# Reading the interface of a minibinder against an Imm11 family protein

The target is an Imm11 family protein from Vandammella animalimorsus, or possibly one domain of it. Its binding site spans helices, strands and loops, mixing charged, polar and hydrophobic side chains.

Target sequence: MNFYMYSMWARYTALVVRDEDIQDDANGSSTQEFEVTVRLKDPLPLDRYKKLKMQPYRESRKTLDGSDFPSTNLMIMSERAVDALKELISKDGIFYPLDIIEVGDKYFLFHVTRTINCIDEEMSEGSLNRYDSMDAKFTYIRKFYLKKEMIEPGVHVFKDGRYGNLYKFVSEEFYSIVKKNKLKGLLLYTEGVDRMNGKPLIVNKSLAKEPVQTSWQ

Starting 68-residue minibinder: GLTAKEKLFEVIELIEGIGGVAQKKFPKQEKEQIKIVKSGKKSEEENMELVEKFLDSVIKFAAKYYYK

Predicted starting complex, target first:
């Protein structure tokens, strides 16, 4: 079964945590974002969850609204994306409703709880980690390869615990559902594709009207 | 070896991969680093030292919250 590295297409506006909810972390305090993204073993129960407040991230460049996947690290999904995917992925994580300022649309954070340390660090390529505080071989993976035999049947979303929330992987069935339901904003990397210079899959790309202007260069 | 510009791209991608709070915590430093590297006013070695200090800051943040 093929798995893809999950990302967002930057043509669409991303969502970010609202500024007033960000704490200065000098003393180790965390936001709700950290609680719903980094808790690998004991996810925050919904009855103790306070809705994470998010807002569109606006820069000087113009972006399109209406992504169904408006974040890379937080697997944020529109209500219609959740309706299409929840039966497939509900065993791999937890949906947390979001409070989106000024948009009015319903969005959910999908917190991935399925952890499979199956990135093949021997075959994969990237920038080597020189920091003792990290257990991962790389600080940045350019080409990923997976030990697919480690992935049990019925898994459709997972992360590698050595890399925290940095890299999330989705199944071929996930991709097929996104394509069939014409969901927008999903970007996927395939095994062995150089994330710096290669070509990702931009799912349902033809539904976009205008090119993305990047701020790098 | 990577150039300072290529290394900065990796740091920016790392911040995007951490996402959320990291994207709010580092945007000023990210913009400043882009400006410095694009200006051509500093040597490649000086630019690399600055980018590696930036990476160190991002890794310390990530190691506390995202690699455990």
């Amino acid at each position: 079964m093929n798995f893809y590295m999950y990302s967002m297409w930057a043509r669409y506006t991303a969502l970010v945590v609202r500024d007033e909810d960000i704490q200065d972390d000098a003393n180790g305090s965390s936001t709700q974002e950290f609680e719903v993204t980094v808790r690998l073993k004991d996810p925050l129960p919904l009855d103790r969850y306070k809705k994470l407040k998010m807002q569109p991230y606006r820069e000087s460049r113009k972006t399109l609204d209406g992504s169904d996947f408006p974040s890379t690290n937080l697997m944020i999904m529109s209500e219609r994306a959740v309706d299409a995917l929840k039966e497939l992925i509900s065993k791999d994580g937890i949906f947390y409703p979001l409070d989106i300022i000024e948009v009015g649309d319903k969005y959910f954070l999908f917190h991935v709880t399925r952890t499979i340390n199956c990135i093949d660090e021997e075959m994969s390529e990237g920038s080597l980690n020189r920091y003792d505080s990290m257990d991962a071989k790389f600080t940045y993976i350019r080409k990923f390869y997976l030990k697919k035999e480690m992935i049990e049947p019925g898994v459709h979303v997972f992360k590698d615990g050595r890399y925290g929330n940095l890299y999330k992987f989705v199944s071929e069935e996930f991709y097929s559902i996104v394509k069939k339901n014409k969901l927008k904003g999903l970007l996927l990397y395939t095994e062995g594709v150089d994330r710096m210079n290669g070509k990702p899959l931009i799912v349902n790309k033809s539904l976009a009207k205008e090119p993305v202007q990047t701020s790098w260069q | 070896g990577l150039t300072a510009k290529e290394k900065l791209f990796e740091v920016i991608e790392l911040i995007e991969g951490i996402g959320g709070v990291a994207q709010k915590k580092f945007p000023k430093q990210e913009k400043e680093q882009i400006k410095i590297v694009k200006s051509g006013k500093k040597s490649e070695e000086e630019n690399m030292e600055l980018v590696e200090k930036f990476l160190d800051s991002v890794i310390k943040f990530a190691a506390k919250y995202y690699y455990k």

All structures here are modeled, so read every binding effect as a prediction rather than a measurement. Each variant makes swaps in the current lead, the best binder so far, and is compared with it. Residues belong to the binder unless marked as the target's.

## Gly20→Ser

Is Gly20→Ser a predicted upgrade over the starting design?

Result: Yes, it's an upgrade, and it becomes the current lead. In helix 2, Gly20 offers only a backbone hydrogen bond to target Glu33. Serine keeps it and adds hydrogen bonds to target Glu33 and the target's Val17 backbone, which probably explains the gain.

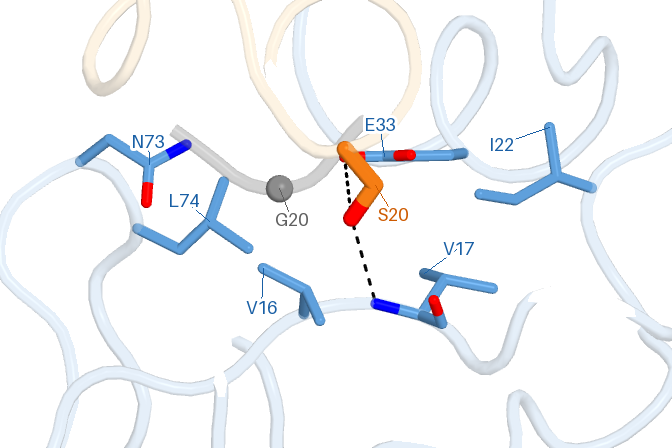
Gly20→Ser, with the old residue gray, the new one orange and target residues, including Val17 and Glu33, blue. In every panel, a dashed line is a polar contact in that particular model; the discussion ignores those that don't recur across predictions.

## Glu13→His, Val21→His and Ile59→Tyr

What is the expected affinity change for this variant?

Result: A decrease. In helix 1, His13 replaces a salt bridge to target Arg195 with a hydrogen bond. His21 and Tyr59 add hydrogen bonds to target Thr31 and Asn129, respectively, while Asp56 stops packing against target Tyr131. No single swap can be blamed.

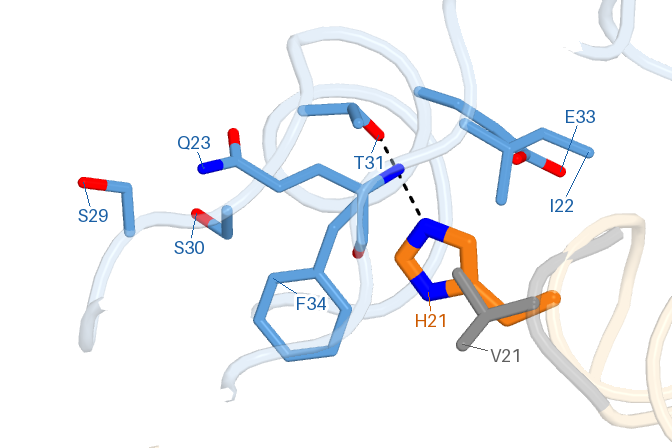
Val21→His near target Ile22, Thr31 and Glu33.

## Lys7→Leu, Asp56→Val and Tyr66→Gln

Is this variant predicted to be a stronger binder?

Result: No, a far weaker one, with no reliable placement on the target. In the current lead, Lys7 only grazes target Ser127, while helix 3 uses Asp56 to hydrogen-bond to target Tyr131 and Tyr66 to cover target Leu166. Losing either helix 3 contact could matter.

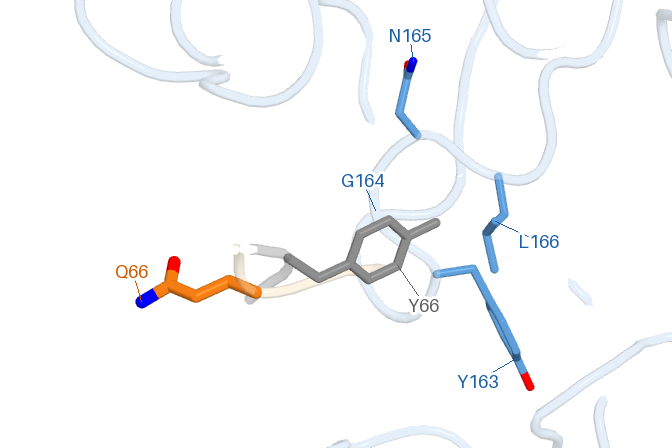
Tyr66→Gln, laid onto the earlier design's pose, near target Tyr163 and Leu166.

## Glu13→Gln, Glu16→Arg and Ile59→Met

Are these swaps harmful or helpful to modeled binding?

Result: Very helpful, apparently, and all three carry forward. Helix 1 gives up salt bridges to target Arg195 and Arg58, with Gln13 still against target Tyr140 and Arg16 now against target Thr72. In helix 3, Met59 meets target Tyr131 and Met134, as isoleucine does. Reduced negative charge or methionine's flexibility may help, but the contacts don't settle it.

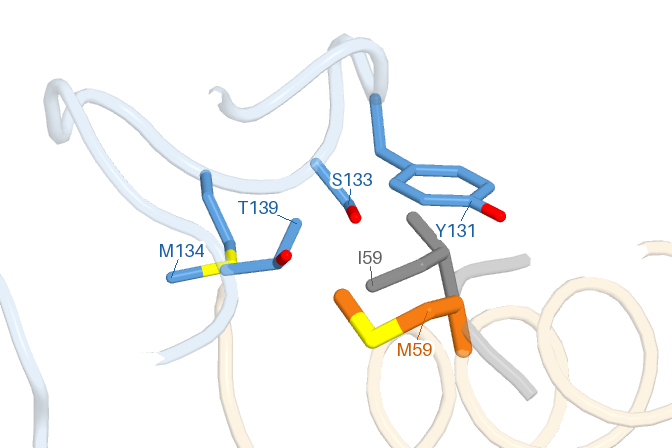
Ile59→Met beside target Tyr131 and Met134.

## Gln13→Glu and Tyr67→Phe

Would these swaps tighten or loosen the predicted grip?

Result: Neither, likely, so the current lead stays. Glu13 rests on target Tyr140 just as glutamine does. In the terminal loop, Phe67 keeps target Met134 but loses target Leu166. Ile12 and Ile34 also leave target Trp216, at no evident net cost.

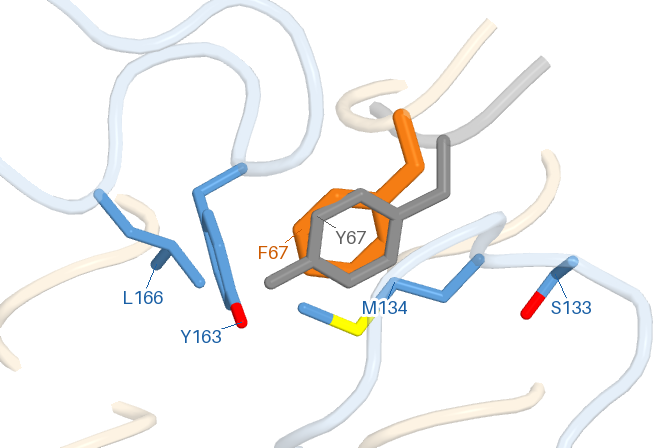
Tyr67→Phe near target Met134 and Leu166.

## Arg16→Trp, Ile34→Ala and Tyr65→Gln

What is the computed consequence for binding?

Result: Decline, and a steep one. The binder shifts, and Trp16 meets target Val16 and Tyr57. Ala34 loses target Trp216, while Gln65 gives up tyrosine's packing against target Asp25 and Phe34 and its hydrogen bond to the target's Asp25 backbone. Any of the three could contribute.

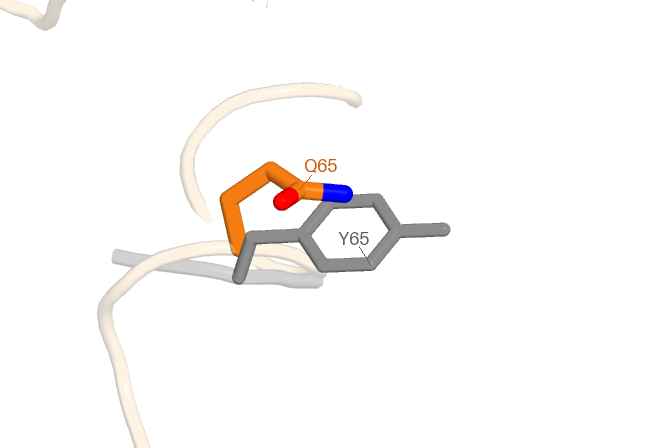
Tyr65→Gln, with the old binder laid onto the new pose.

## Tyr65→Ile

Is Tyr65→Ile a predicted upgrade over the current lead?

Result: No, it's a large downgrade. Isoleucine at this helix 3 position only brushes target Phe34 and Val38, the hydrogen bond to target Asp25 disappears, and the binder shifts. Hydrophobicity alone seems no substitute for tyrosine's long reach, ring and hydroxyl.

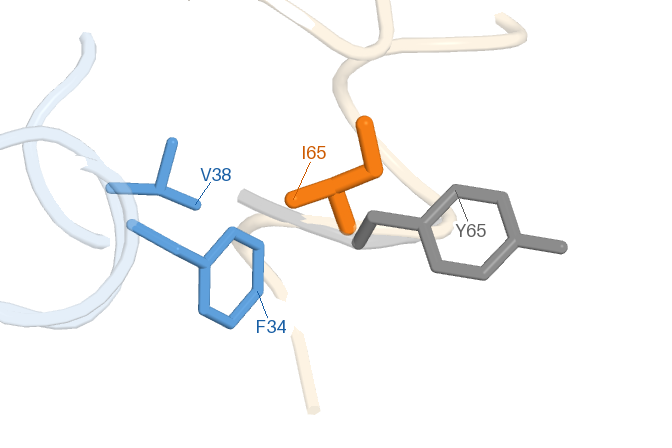
Tyr65→Ile near target Phe34 and Val38, with the old binder laid onto the new pose.

## Leu2→Lys, Glu52→Leu and Lys64→Leu

What affinity change is expected from these swaps?

Result: A large decrease, with no dependable bound arrangement. Leu2 and Lys64 make only marginal contact in the current lead, whereas Glu52 in helix 3 forms a salt bridge with target Arg130. Leucine cannot pair with that charge, a plausible cause that is not tested alone.

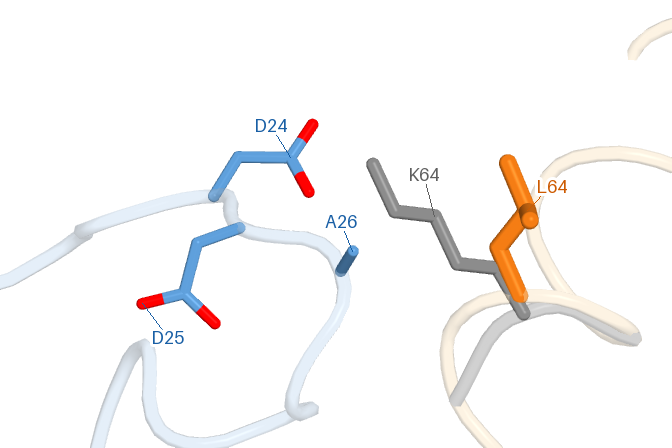
Lys64→Leu, laid onto the earlier design's pose, near target Asp24 and Asp25.

## Glu10→Tyr, Gly19→Thr and Ser20→Trp

Is this variant modeled as a stronger binder?

Result: No, it's much weaker, and where it sits is uncertain. The swaps remove the Glu10 carboxylate that bonds to target Ser127 and Arg142, along with the Ser20 hydroxyl beside target Val17 and Glu33. Tryptophan may also crowd that spot, and threonine may restrict the loop at position 19.

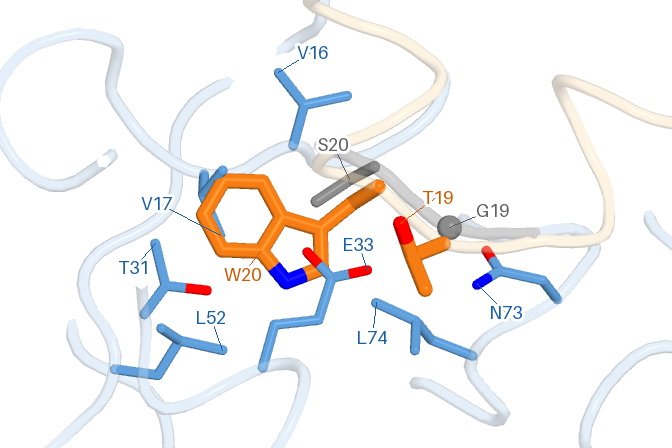
Ser20→Trp and Gly19→Thr, laid onto the earlier design's pose, near target Val17, Glu33 and Asn73.

## Ile18→Tyr and Tyr67→Leu

Is this pair harmful or helpful to predicted binding?

Result: Helpful, apparently, and both swaps join the current lead. At the end of helix 1, position 18 trades a backbone hydrogen bond to target Asn73 for packing against target Leu166. Leu67 lets go of that same leucine but keeps target Met134, and Leu14 gains target Tyr140. Better hydrophobic packing may be responsible, though the swaps cannot be separated.

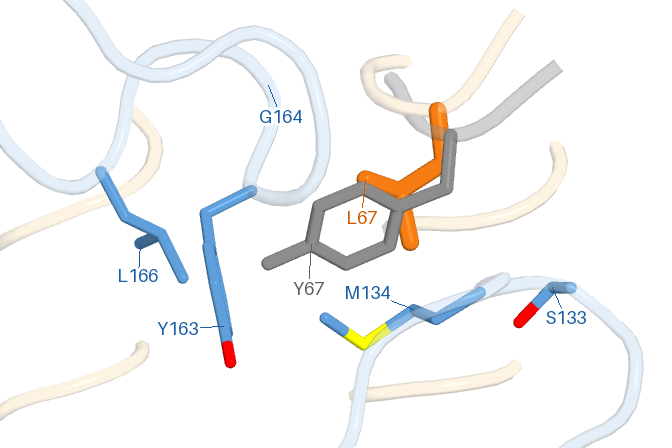
Tyr67→Leu near target Met134 and Leu166.

## Gln13→Glu, Arg16→Lys and Leu67→Phe

Would these swaps tighten or loosen the modeled grip?

Result: Neither, likely, and none is kept. Glu13 and Phe67 preserve the packing against target Tyr140 and Met134, respectively. Lys16 merely skims target Thr72, where arginine rests firmly. Together, these fairly conservative changes seem tolerated.

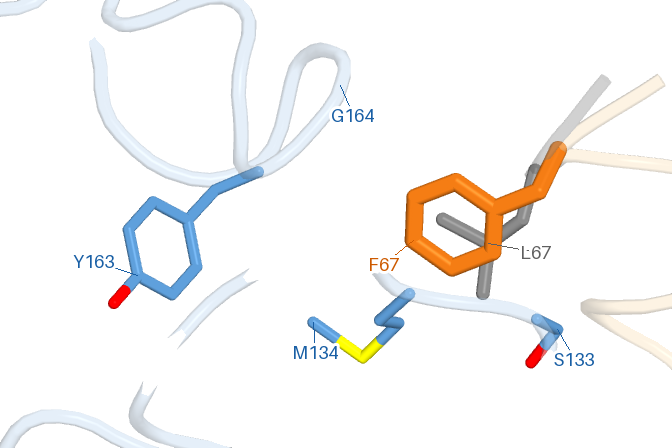
Leu67→Phe beside target Met134 and Tyr163.

## Gln13→Met, Val21→Ile and Leu55→Ser

Which verdict describes the predicted effect on binding?

Result: Decline. Met13 holds on to target Tyr140, but Ile21 loses valine's close fit against target Val17, Ile22 and Glu33. In helix 3, the shorter Ser55 scarcely reaches target Tyr131. Poorer packing at either spot may be the cause, as may the lost salt bridge between Glu10 and target Arg142.

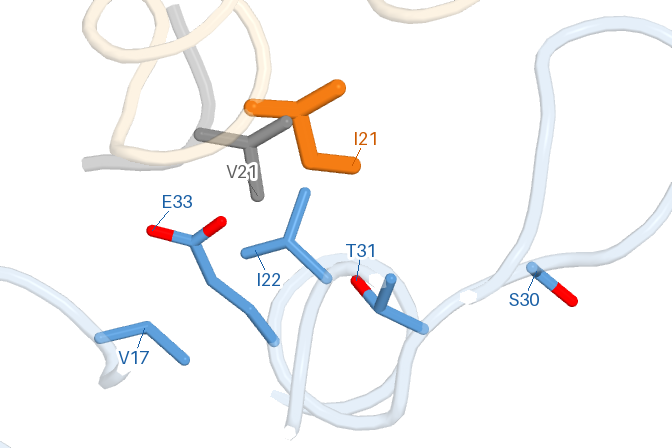
Val21→Ile among target Val17, Ile22 and Glu33.

## Ser20→Glu

Is Ser20→Glu an upgrade in computed binding?

Result: No, it's a severe downgrade. Serine's hydrogen bonds to target Val17 and Glu33 vanish, and the binder docks differently, with Glu20 against target Ile22. A longer, negative side chain probably fits poorly beside the target's own glutamate.

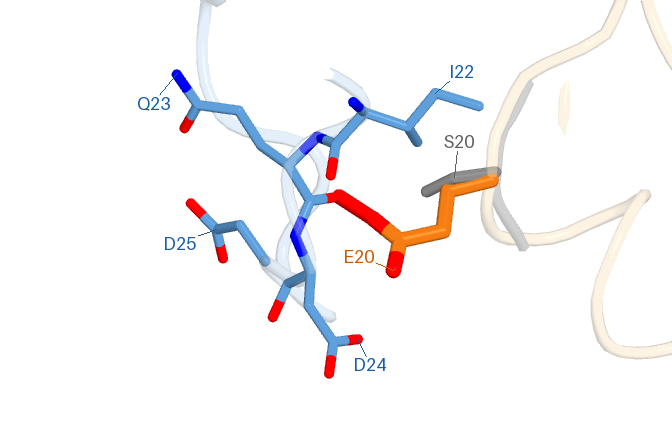
Ser20→Glu near target Ile22 and Asp24, with the old binder laid onto the new pose.

## Ser20→Phe

What is the expected affinity change for Ser20→Phe?

Result: A large decrease. The binder again sits differently, with Phe20 against target Ile22 and serine's hydrogen bonds gone. Since phenylalanine is uncharged, bulk and lost bonding look like the problems it shares with glutamate and perhaps tryptophan.

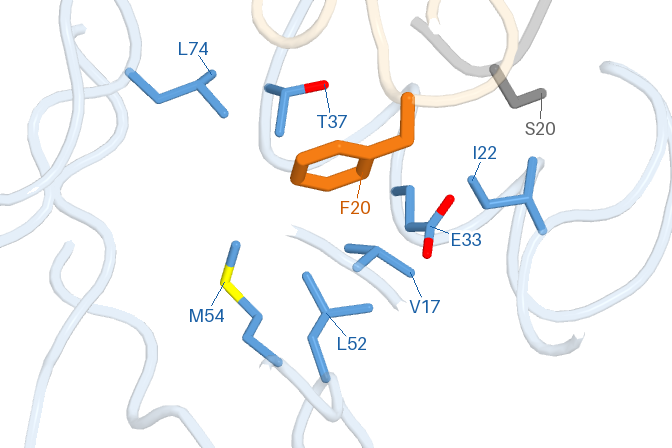
Ser20→Phe near target Val17, Ile22 and Glu33, with the old binder laid onto the new pose.

## Leu55→Lys

Is the Leu55→Lys variant predicted to bind more strongly?

Result: No, it binds about as well and is not kept. Lysine maintains contact with target Tyr131 and adds a hydrogen bond to target Thr139. Its long carbon chain probably stands in for leucine in a way serine cannot.

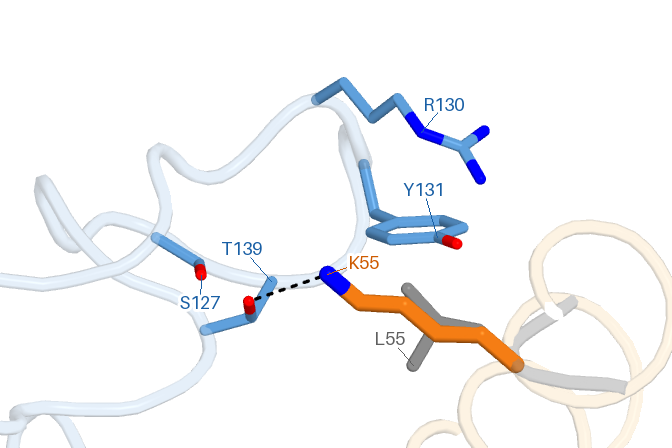
Leu55→Lys beside target Tyr131 and Thr139.

## Glu10→Arg and Leu67→Phe

Are these swaps harmful or helpful to expected affinity?

Result: Neither, apparently, so the current lead stays. The binder shifts, and position 10 leaves target Ser127, Tyr140 and Arg142 to bond with the target's backbone at Met196 and Gly198. Phe67 reaches a broader patch, including target Tyr131, Tyr163 and Leu166. Gains may offset losses.

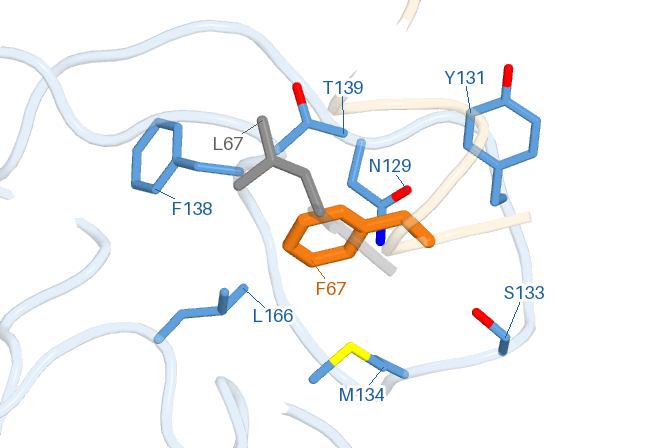
Leu67→Phe near target Tyr131, Met134 and Leu166, with the old binder laid onto the new pose.

## Arg16→Ile and Gly17→His

Would this pair tighten or loosen the predicted grip?

Result: Loosen it. Ile16 still meets target Thr72, while His17 exchanges glycine's backbone hydrogen bond to target Asn73 for packing and a hydrogen bond at target Leu166. Val21 loses its hold on target Glu33, so added bulk in helix 1 may disturb neighboring helix 2.

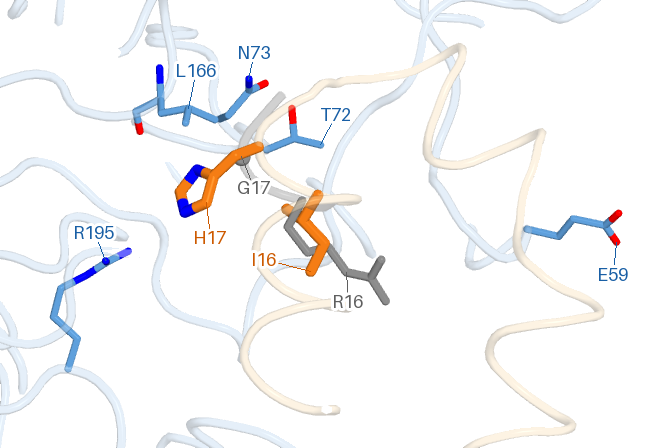
Gly17→His and Arg16→Ile near target Thr72, Asn73 and Leu166.

## What this target wants from a binder

The best design carries Glu13→Gln, Glu16→Arg, Ile18→Tyr, Gly20→Ser, Ile59→Met and Tyr67→Leu, and is predicted to bind far better than the start.

Final sequence: GLTAKEKLFEVIQLIRGYGSVAQKKFPKQEKEQIKIVKSGKKSEEENMELVEKFLDSVMKFAAKYYLK

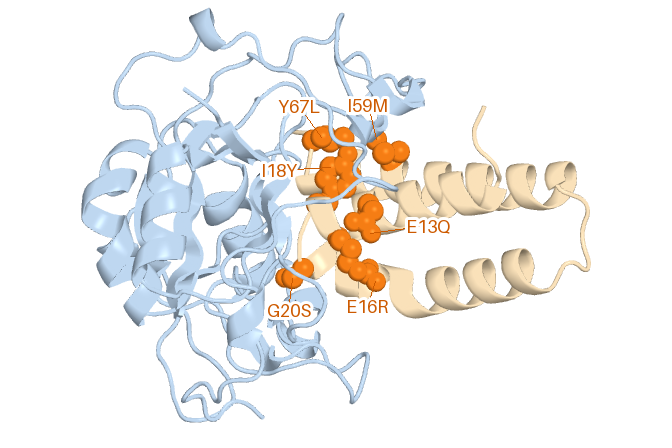
The final complex, with the target pale blue, the binder pale orange and side chains that differ from the start as orange spheres.

The predictions most clearly favor a small hydrogen-bonding serine at position 20, against target Val17 and Glu33. Beside it, compact Val21 fits against target Ile22, and Lys24 pairs with target Asp19.

The favored design also packs Gln13 and Leu14 against target Tyr140, Tyr18 against target Leu166, and Leu55, Met59 and Leu67 across the target's Tyr131 and Met134 patch. Acidic residues meet the arginines nearby: Glu10 pairs with target Arg142, and Glu52 and Asp56 with target Arg130. Most of these roles are inferred from contacts or combined swaps. There appears to be room for glutamate at 13, lysine at 55 and phenylalanine at 67.

The predictions also favor keeping Tyr65, since both variants replacing it fare far worse, although it is not among the final model's main contacts. They advise caution about enlarging positions 17 and 21, shortening 55 or making 52 and 56 hydrophobic. Above all, they disfavor bulky or acidic side chains at position 20.